The target is the CS domain of cytosolic prostaglandin E synthase from Drosophila melanogaster.

Target sequence: LIPPPVSWAQRNDLIYVIIDVECKDIEHKVTEKTFTFKGVNVLDPSKKYEVTLNFLHEVDPEKVTSKNIGRCLEFTIPKKAAGPYWSSLT

Starting minibinder: QSYFDDEAYRKSRVYRKGNNLYIEFAAPYSDENEDRFMRAALMRAIDYARKRGKRAEGQYAEPISPNTMAFVFRLQ

In silico complex, binder last:
């Protein structure tokens, strides 16, 4: 399995994680400290993606939302505590 | 319903300083305008980075002048 292209951004209270590839057979899991993603490239089923992100700080897994915008998949992941910017995602 | 503000995306100015990518909007900096433009800025940065085989990492947003704000991304 290969890592998908991942981009991200933050607000004081939110993390946006973008999986920058169109996938099918999507599996994902968020815990207070981790994000796990699996998916298969829609255009080339031989390309199977997997990534685990170990967040720098805690998130709220119960309030995660996702949106498939076609060309990519967005996860909106609330920080457990709003506050100063994280110095890195992981 | 659109994921981001298409007009804001099209009107944004994009430039680099080293590995930092700036996405500017003609609006004063505020929490409200940061919320308003965030997804357009993120998608603009991702599109810019993708053409160059890179990823975008959101760093912060800041005022540029009284009527201009920017989102700053690092390209990786």
């Amino acid at each position: 399995l290969i890592p998908p292209p991942v981009s991200w951004a933050q607000r004081n209270d939110l993390i946006y994680v973008i999986i920058d590839v169109e996938c099918k057979d999507i599996e994902h899991k968020v815990t207070e400290k981790t994000f796990t993603f699996k998916g298969v490239n829609v255009l080339d089923p031989s390309k199977k993606y997997e990534v685990t992100l170990n967040f720098l700080h805690e998130v709220d897994p119960e309030k995660v939302t996702s949106k498939n915008i076609g060309r990519c998949l967005e996860f909106t992941i609330p920080k457990k505590a709003a506050g100063p910017y994280w110095s890195s995602l992981t | 319903q659109s994921y981001f503000d298409d007009e804001a995306y099209r009107k944004s100015r994009v430039y680099r300083k080293g590995n930092n990518l700036y996405i500017e909007f003609a609006a004063p900096y505020s929490d409200e305008n940061e919320d308003r433009f965030m997804r357009a800025a993120l998608m603009r940065a991702i599109d810019y980075a993708r053409k160059r085989g890179k990823r975008a990492e959101g760093q912060y947003a800041e005022p540029i002048s009284p009527n201009t704000m920017a989102f700053v991304f690092r390209l990786q």

Every structure and every effect on binding described here comes from computation, not from experiment.

## Variant 1: Q59A

What happens when Q59A shortens a loop side chain in the binder? Predicted binding is essentially unchanged, and the starting design remains the incumbent. Gln59 only grazes the target's Gln10 and Tyr85, whereas Ala59 rests against target Ala9 and pairs its backbone with Gln10. Losses elsewhere, including binder Glu34's hydrogen bond to Tyr85, may offset these gains.

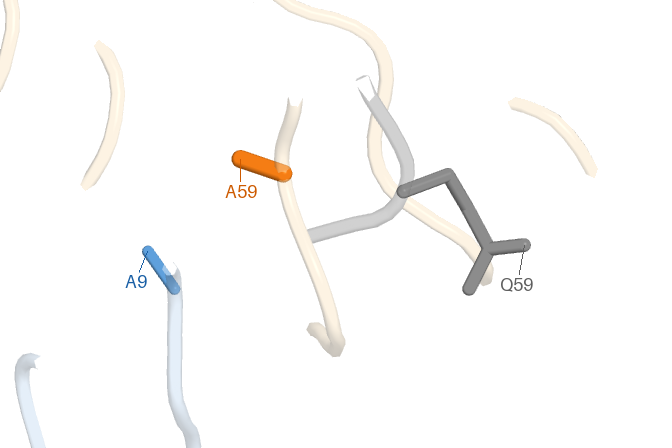
Q59A beside target Ala9, with the old side chain gray, the new one orange and the target blue. In every panel, a dashed line is a polar contact in that particular model; a bond that most other predictions lack is treated as absent in the text.

## Variant 2: K51R

Does K51R, which keeps a positive charge in the binder's second helix, make a difference? The variant slightly outperforms the start in silico and becomes the incumbent. Neither lysine nor arginine touches the target consistently, so the contacts leave this gain unexplained.

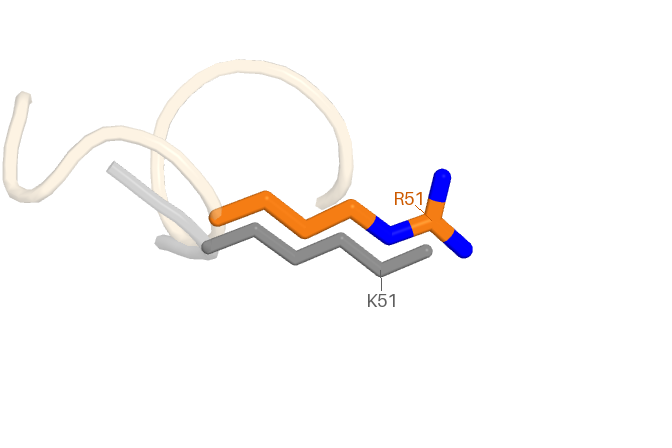
K51R, with no target residue near enough to draw.

## Variant 3: D31Q

What if D31Q removes a negative charge from the same helix? Predicted binding holds level, and Asp31 stays. Aspartate merely brushes target Arg11, and glutamine brushes Arg11 and Asn12, which suggests that neither contributes much.

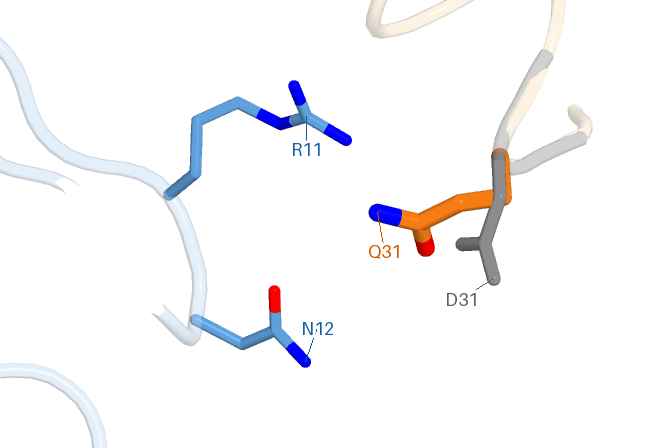
D31Q near target Arg11 and Asn12.

## Variant 4: E57Q

How does E57Q, a charge removal in the binder's third strand, fare? It ties with the incumbent in silico and is not kept. Both side chains lie against target Trp8, so their shared shape may matter more than charge.

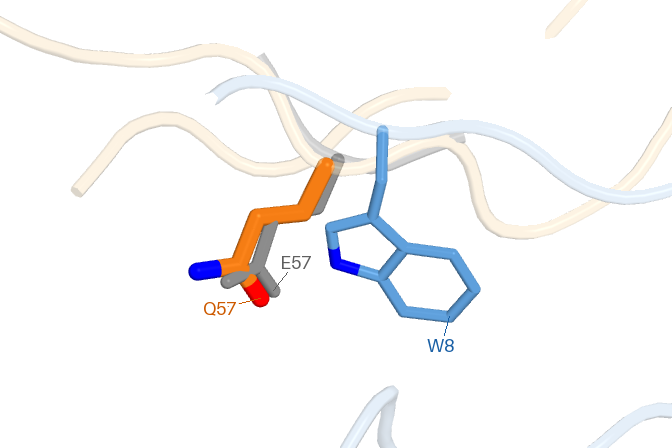
E57Q alongside target Trp8.

## Variant 5: R55W

What does a large aromatic ring do on that strand? R55W is predicted to weaken binding, so Arg55 stays. Tryptophan meets the target's Pro5 and Val6 just as arginine does. Elsewhere some contacts form, but binder Glu34 loses its salt bridge to target Arg11 and binder Tyr3 leaves target Lys67, hinting that the ring shifts the overall fit.

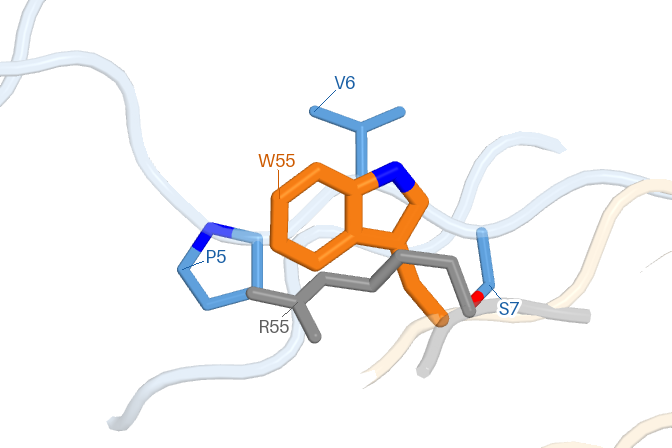
R55W with target Pro5, Val6 and Ser7.

## Variant 6: F73W

And if F73W enlarges a ring in the binder's fifth strand? This variant underperforms in silico and is dropped. Trp73 settles against target Ala9, which phenylalanine hardly reaches. However, binder Leu42 loses the target's Ala9 and Tyr16, and binder Met38 loses target Arg11, so the added bulk may displace the helix.

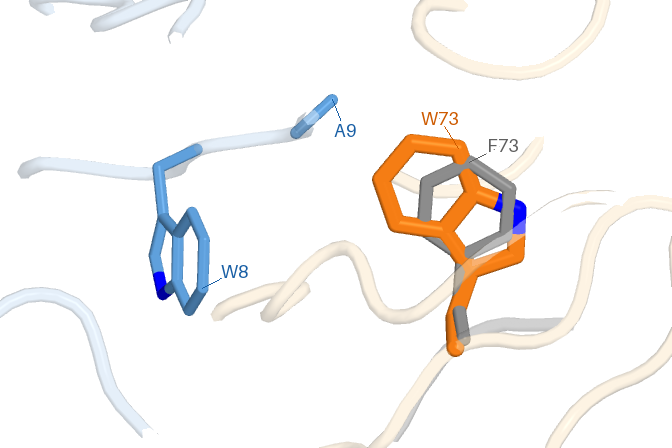
F73W near target Trp8 and Ala9.

## Variant 7: M43L

What follows when M43L puts a branched side chain on the second helix? Predicted binding is probably weaker, and Met43 stays. In the incumbent, the flexible methionine reaches both Ile69 and Cys72 of the target, while the shorter leucine reaches only Ile69. The salt bridge from binder Glu34 to target Arg11 also disappears, which may add to the cost.

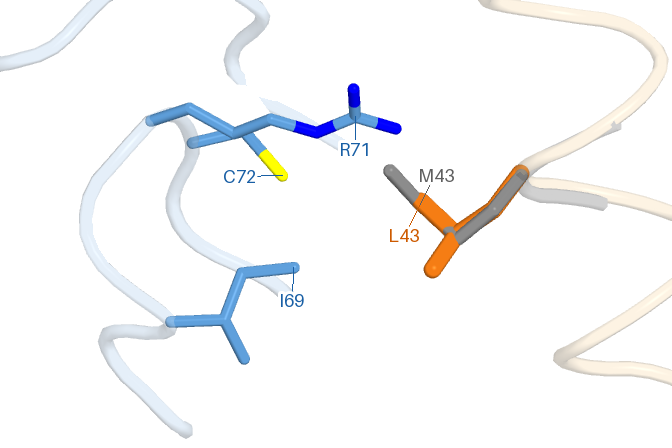
M43L among target Ile69, Arg71 and Cys72.

## Variant 8: M38Y/R50Y/R55F/G58W

How does the interface respond to the aromatic set M38Y/R50Y/R55F/G58W? Predicted binding is far weaker, and the incumbent stands. The original binder residues all have target partners: Met38 lies against Arg11 and Tyr16, Arg50 forms a salt bridge with Asp20, Arg55 covers Pro5 and Val6, and Gly58 pairs its backbone with Trp8. The variant cannot be placed reliably on the target, so its contacts are unknown and no single substitution can be blamed.

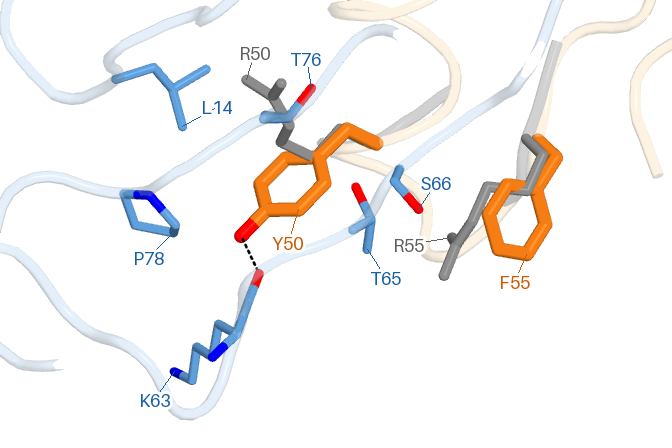
R50Y and R55F, with the old binder overlaid on the new pose, near target Leu14, Lys63, Thr65 and Thr76.

## Variant 9: L42F/M43L/A45S/A56G

What comes of changing helix and strand together with L42F/M43L/A45S/A56G? The combination underperforms in silico and is set aside. Phe42 keeps leucine's target partners, Ala9, Tyr16 and Ile18, and adds Ser7 and Trp8. Leu43 again misses target Cys72, Gly56 preserves the backbone hydrogen bonds, and position 45 stays out of steady contact. Meanwhile, binder Tyr3 loses its packing on target Lys67 and Ile69 and its hydrogen bond to Glu74. That loss may outweigh the gains, though it cannot be traced to one substitution.

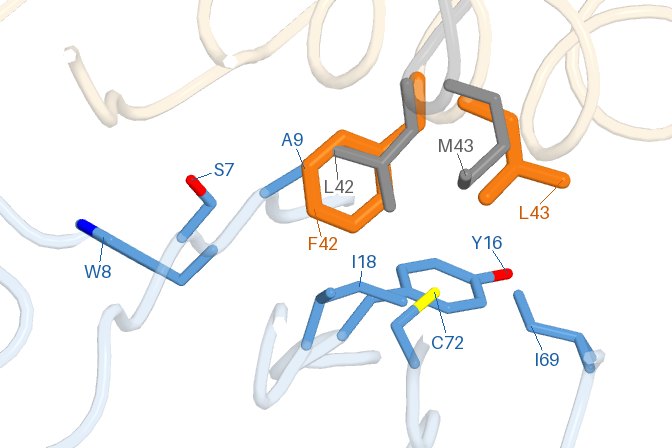
L42F and M43L with target residues including Trp8, Tyr16, Ile18, Ile69 and Cys72.

## Variant 10: R50N

What does R50N, a short neutral amide on the second helix, bring? It is predicted to strengthen binding slightly and joins K51R in the incumbent. Arg50 forms a salt bridge with target Asp20 but sits near the target's positive Arg71. Asn50 hydrogen-bonds to Asp20 instead, while binder Arg55 takes over the salt bridge. Easing repulsion while keeping Asp20 engaged may explain the small gain in this background.

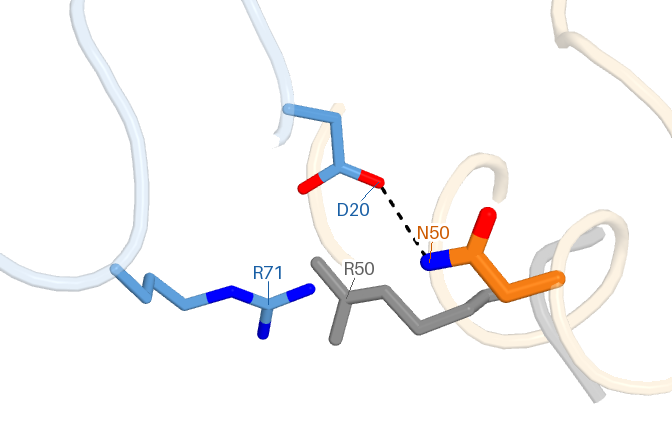
R50N beside target Asp20 and Arg71.

## Variant 11: Q59A

How does Q59A behave with Arg51 and Asn50 in place? Now predicted binding is weaker, and Gln59 stays. In this incumbent, the backbone of Gln59 hydrogen-bonds to target Gln10. Alanine trades that bond for contact with target Ala9, and binder Met38 slips off target Arg11. The effect of this substitution apparently depends on the surrounding sequence.

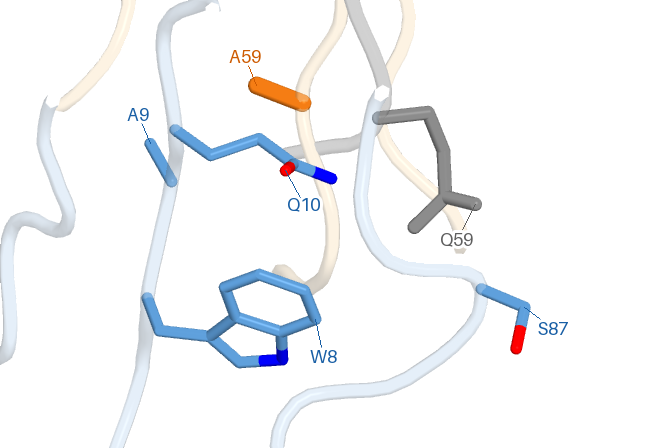
Q59A with target Trp8, Ala9, Gln10 and Ser87.

## Variant 12: A26S/I46V/N50R/Q59A

Where does A26S/I46V/N50R/Q59A, which revisits positions 50 and 59, land? It outperforms the incumbent in silico, and the whole set is carried forward. The smaller Val46 keeps isoleucine's contact with target Ile18 but gives up Ser7. The restored Arg50 regains its salt bridge to target Asp20 and now also packs against Asp20 and Arg71, despite the latter's like charge. Ala59 loses the hydrogen bond to target Gln10, and loop position 26 makes no lasting contact before or after. Valine may let the helix settle differently, but no substitution can be credited alone.

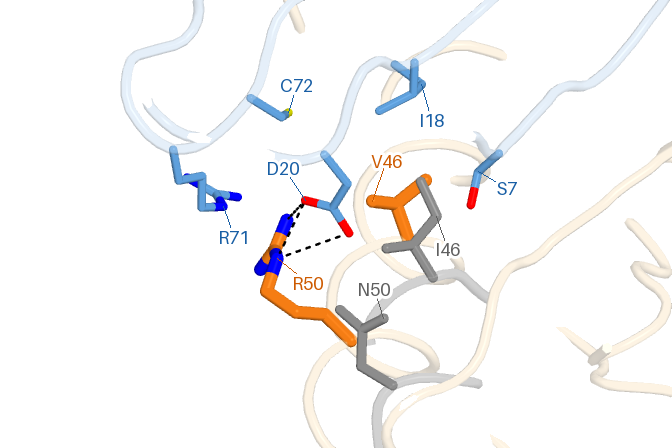
I46V and N50R with target Ser7, Ile18, Asp20, Arg71 and Cys72.

## Variant 13: D35L

What if D35L swaps an acid on the second helix for a hydrophobic side chain? The substitution is predicted to weaken binding and is not adopted. Asp35 forms a salt bridge with target Arg11. Leucine still touches that arginine but cannot complement its charge, a likely reason for the decline.

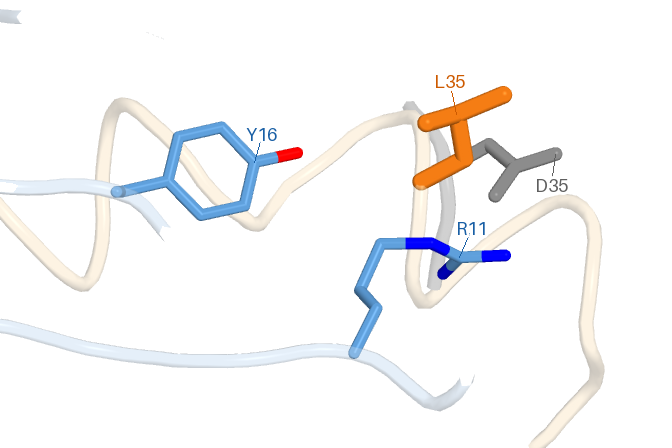
D35L near target Arg11 and Tyr16.

## Variant 14: R55H

How does a small polar ring serve on the third strand? R55H slightly underperforms in silico, so Arg55 remains. Histidine keeps the contact with target Val6 but exchanges Pro5 for Ser7. Together with the tryptophan result, this suggests that a long, flexible, positive side chain suits the site better than a ring.

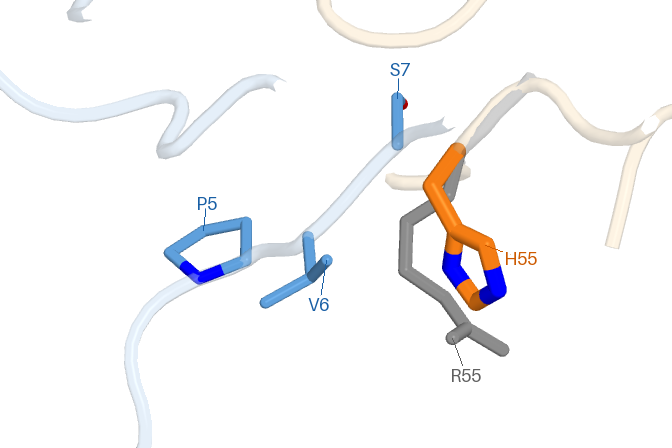
R55H with target Pro5, Val6 and Ser7.

## What the predictions favor

The best design is variant 12, which differs from the start by A26S/I46V/K51R/Q59A. Its predicted binding is far stronger than the starting design's, and its interface is modelled with confidence.

Final sequence: QSYFDDEAYRKSRVYRKGNNLYIEFSAPYSDENEDRFMRAALMRAVDYARRRGKRAEGAYAEPISPNTMAFVFRLQ

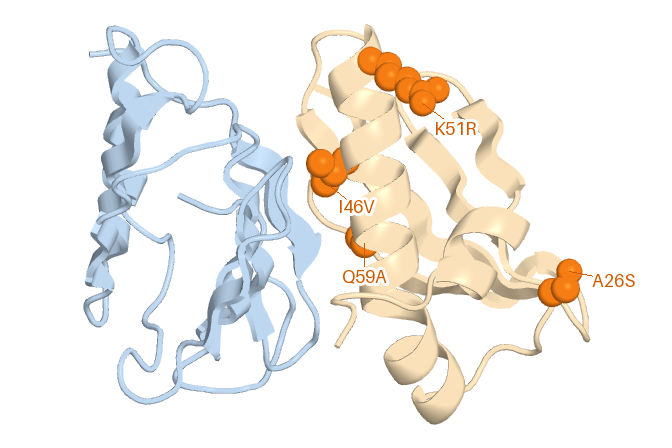
The final complex, with the target pale blue, the binder pale orange and side chains that differ from the start as orange spheres.

The predictions favor a binder helix with a hydrophobic, nonaromatic face: Met38 on the target's Arg11 and Tyr16, Leu42 on Tyr16 and Ile18, Val46 on Ile18, and probably methionine at 43 to span Ile69 and Cys72. Charges flank this face, with binder Glu34 and Asp35 meeting target Arg11, and binder Asp47 meeting target Arg71. At position 50, either arginine or asparagine supplies a polar partner for target Asp20.

Beside the helix, the backbones of binder Ala56 and Gly58 pair with target Trp8, glutamate or glutamine at 57 rests against that residue, and Arg55 covers target Pro5 and Val6. Binder Tyr3 holds a further patch formed by the target's Lys67, Ile69 and Glu74.

The predictions discourage a hydrophobic replacement for Asp35, rings at 55, a larger ring at 73, and several new aromatics at once. They favor preserving the existing packing and charge pairs over adding bulk for a local contact.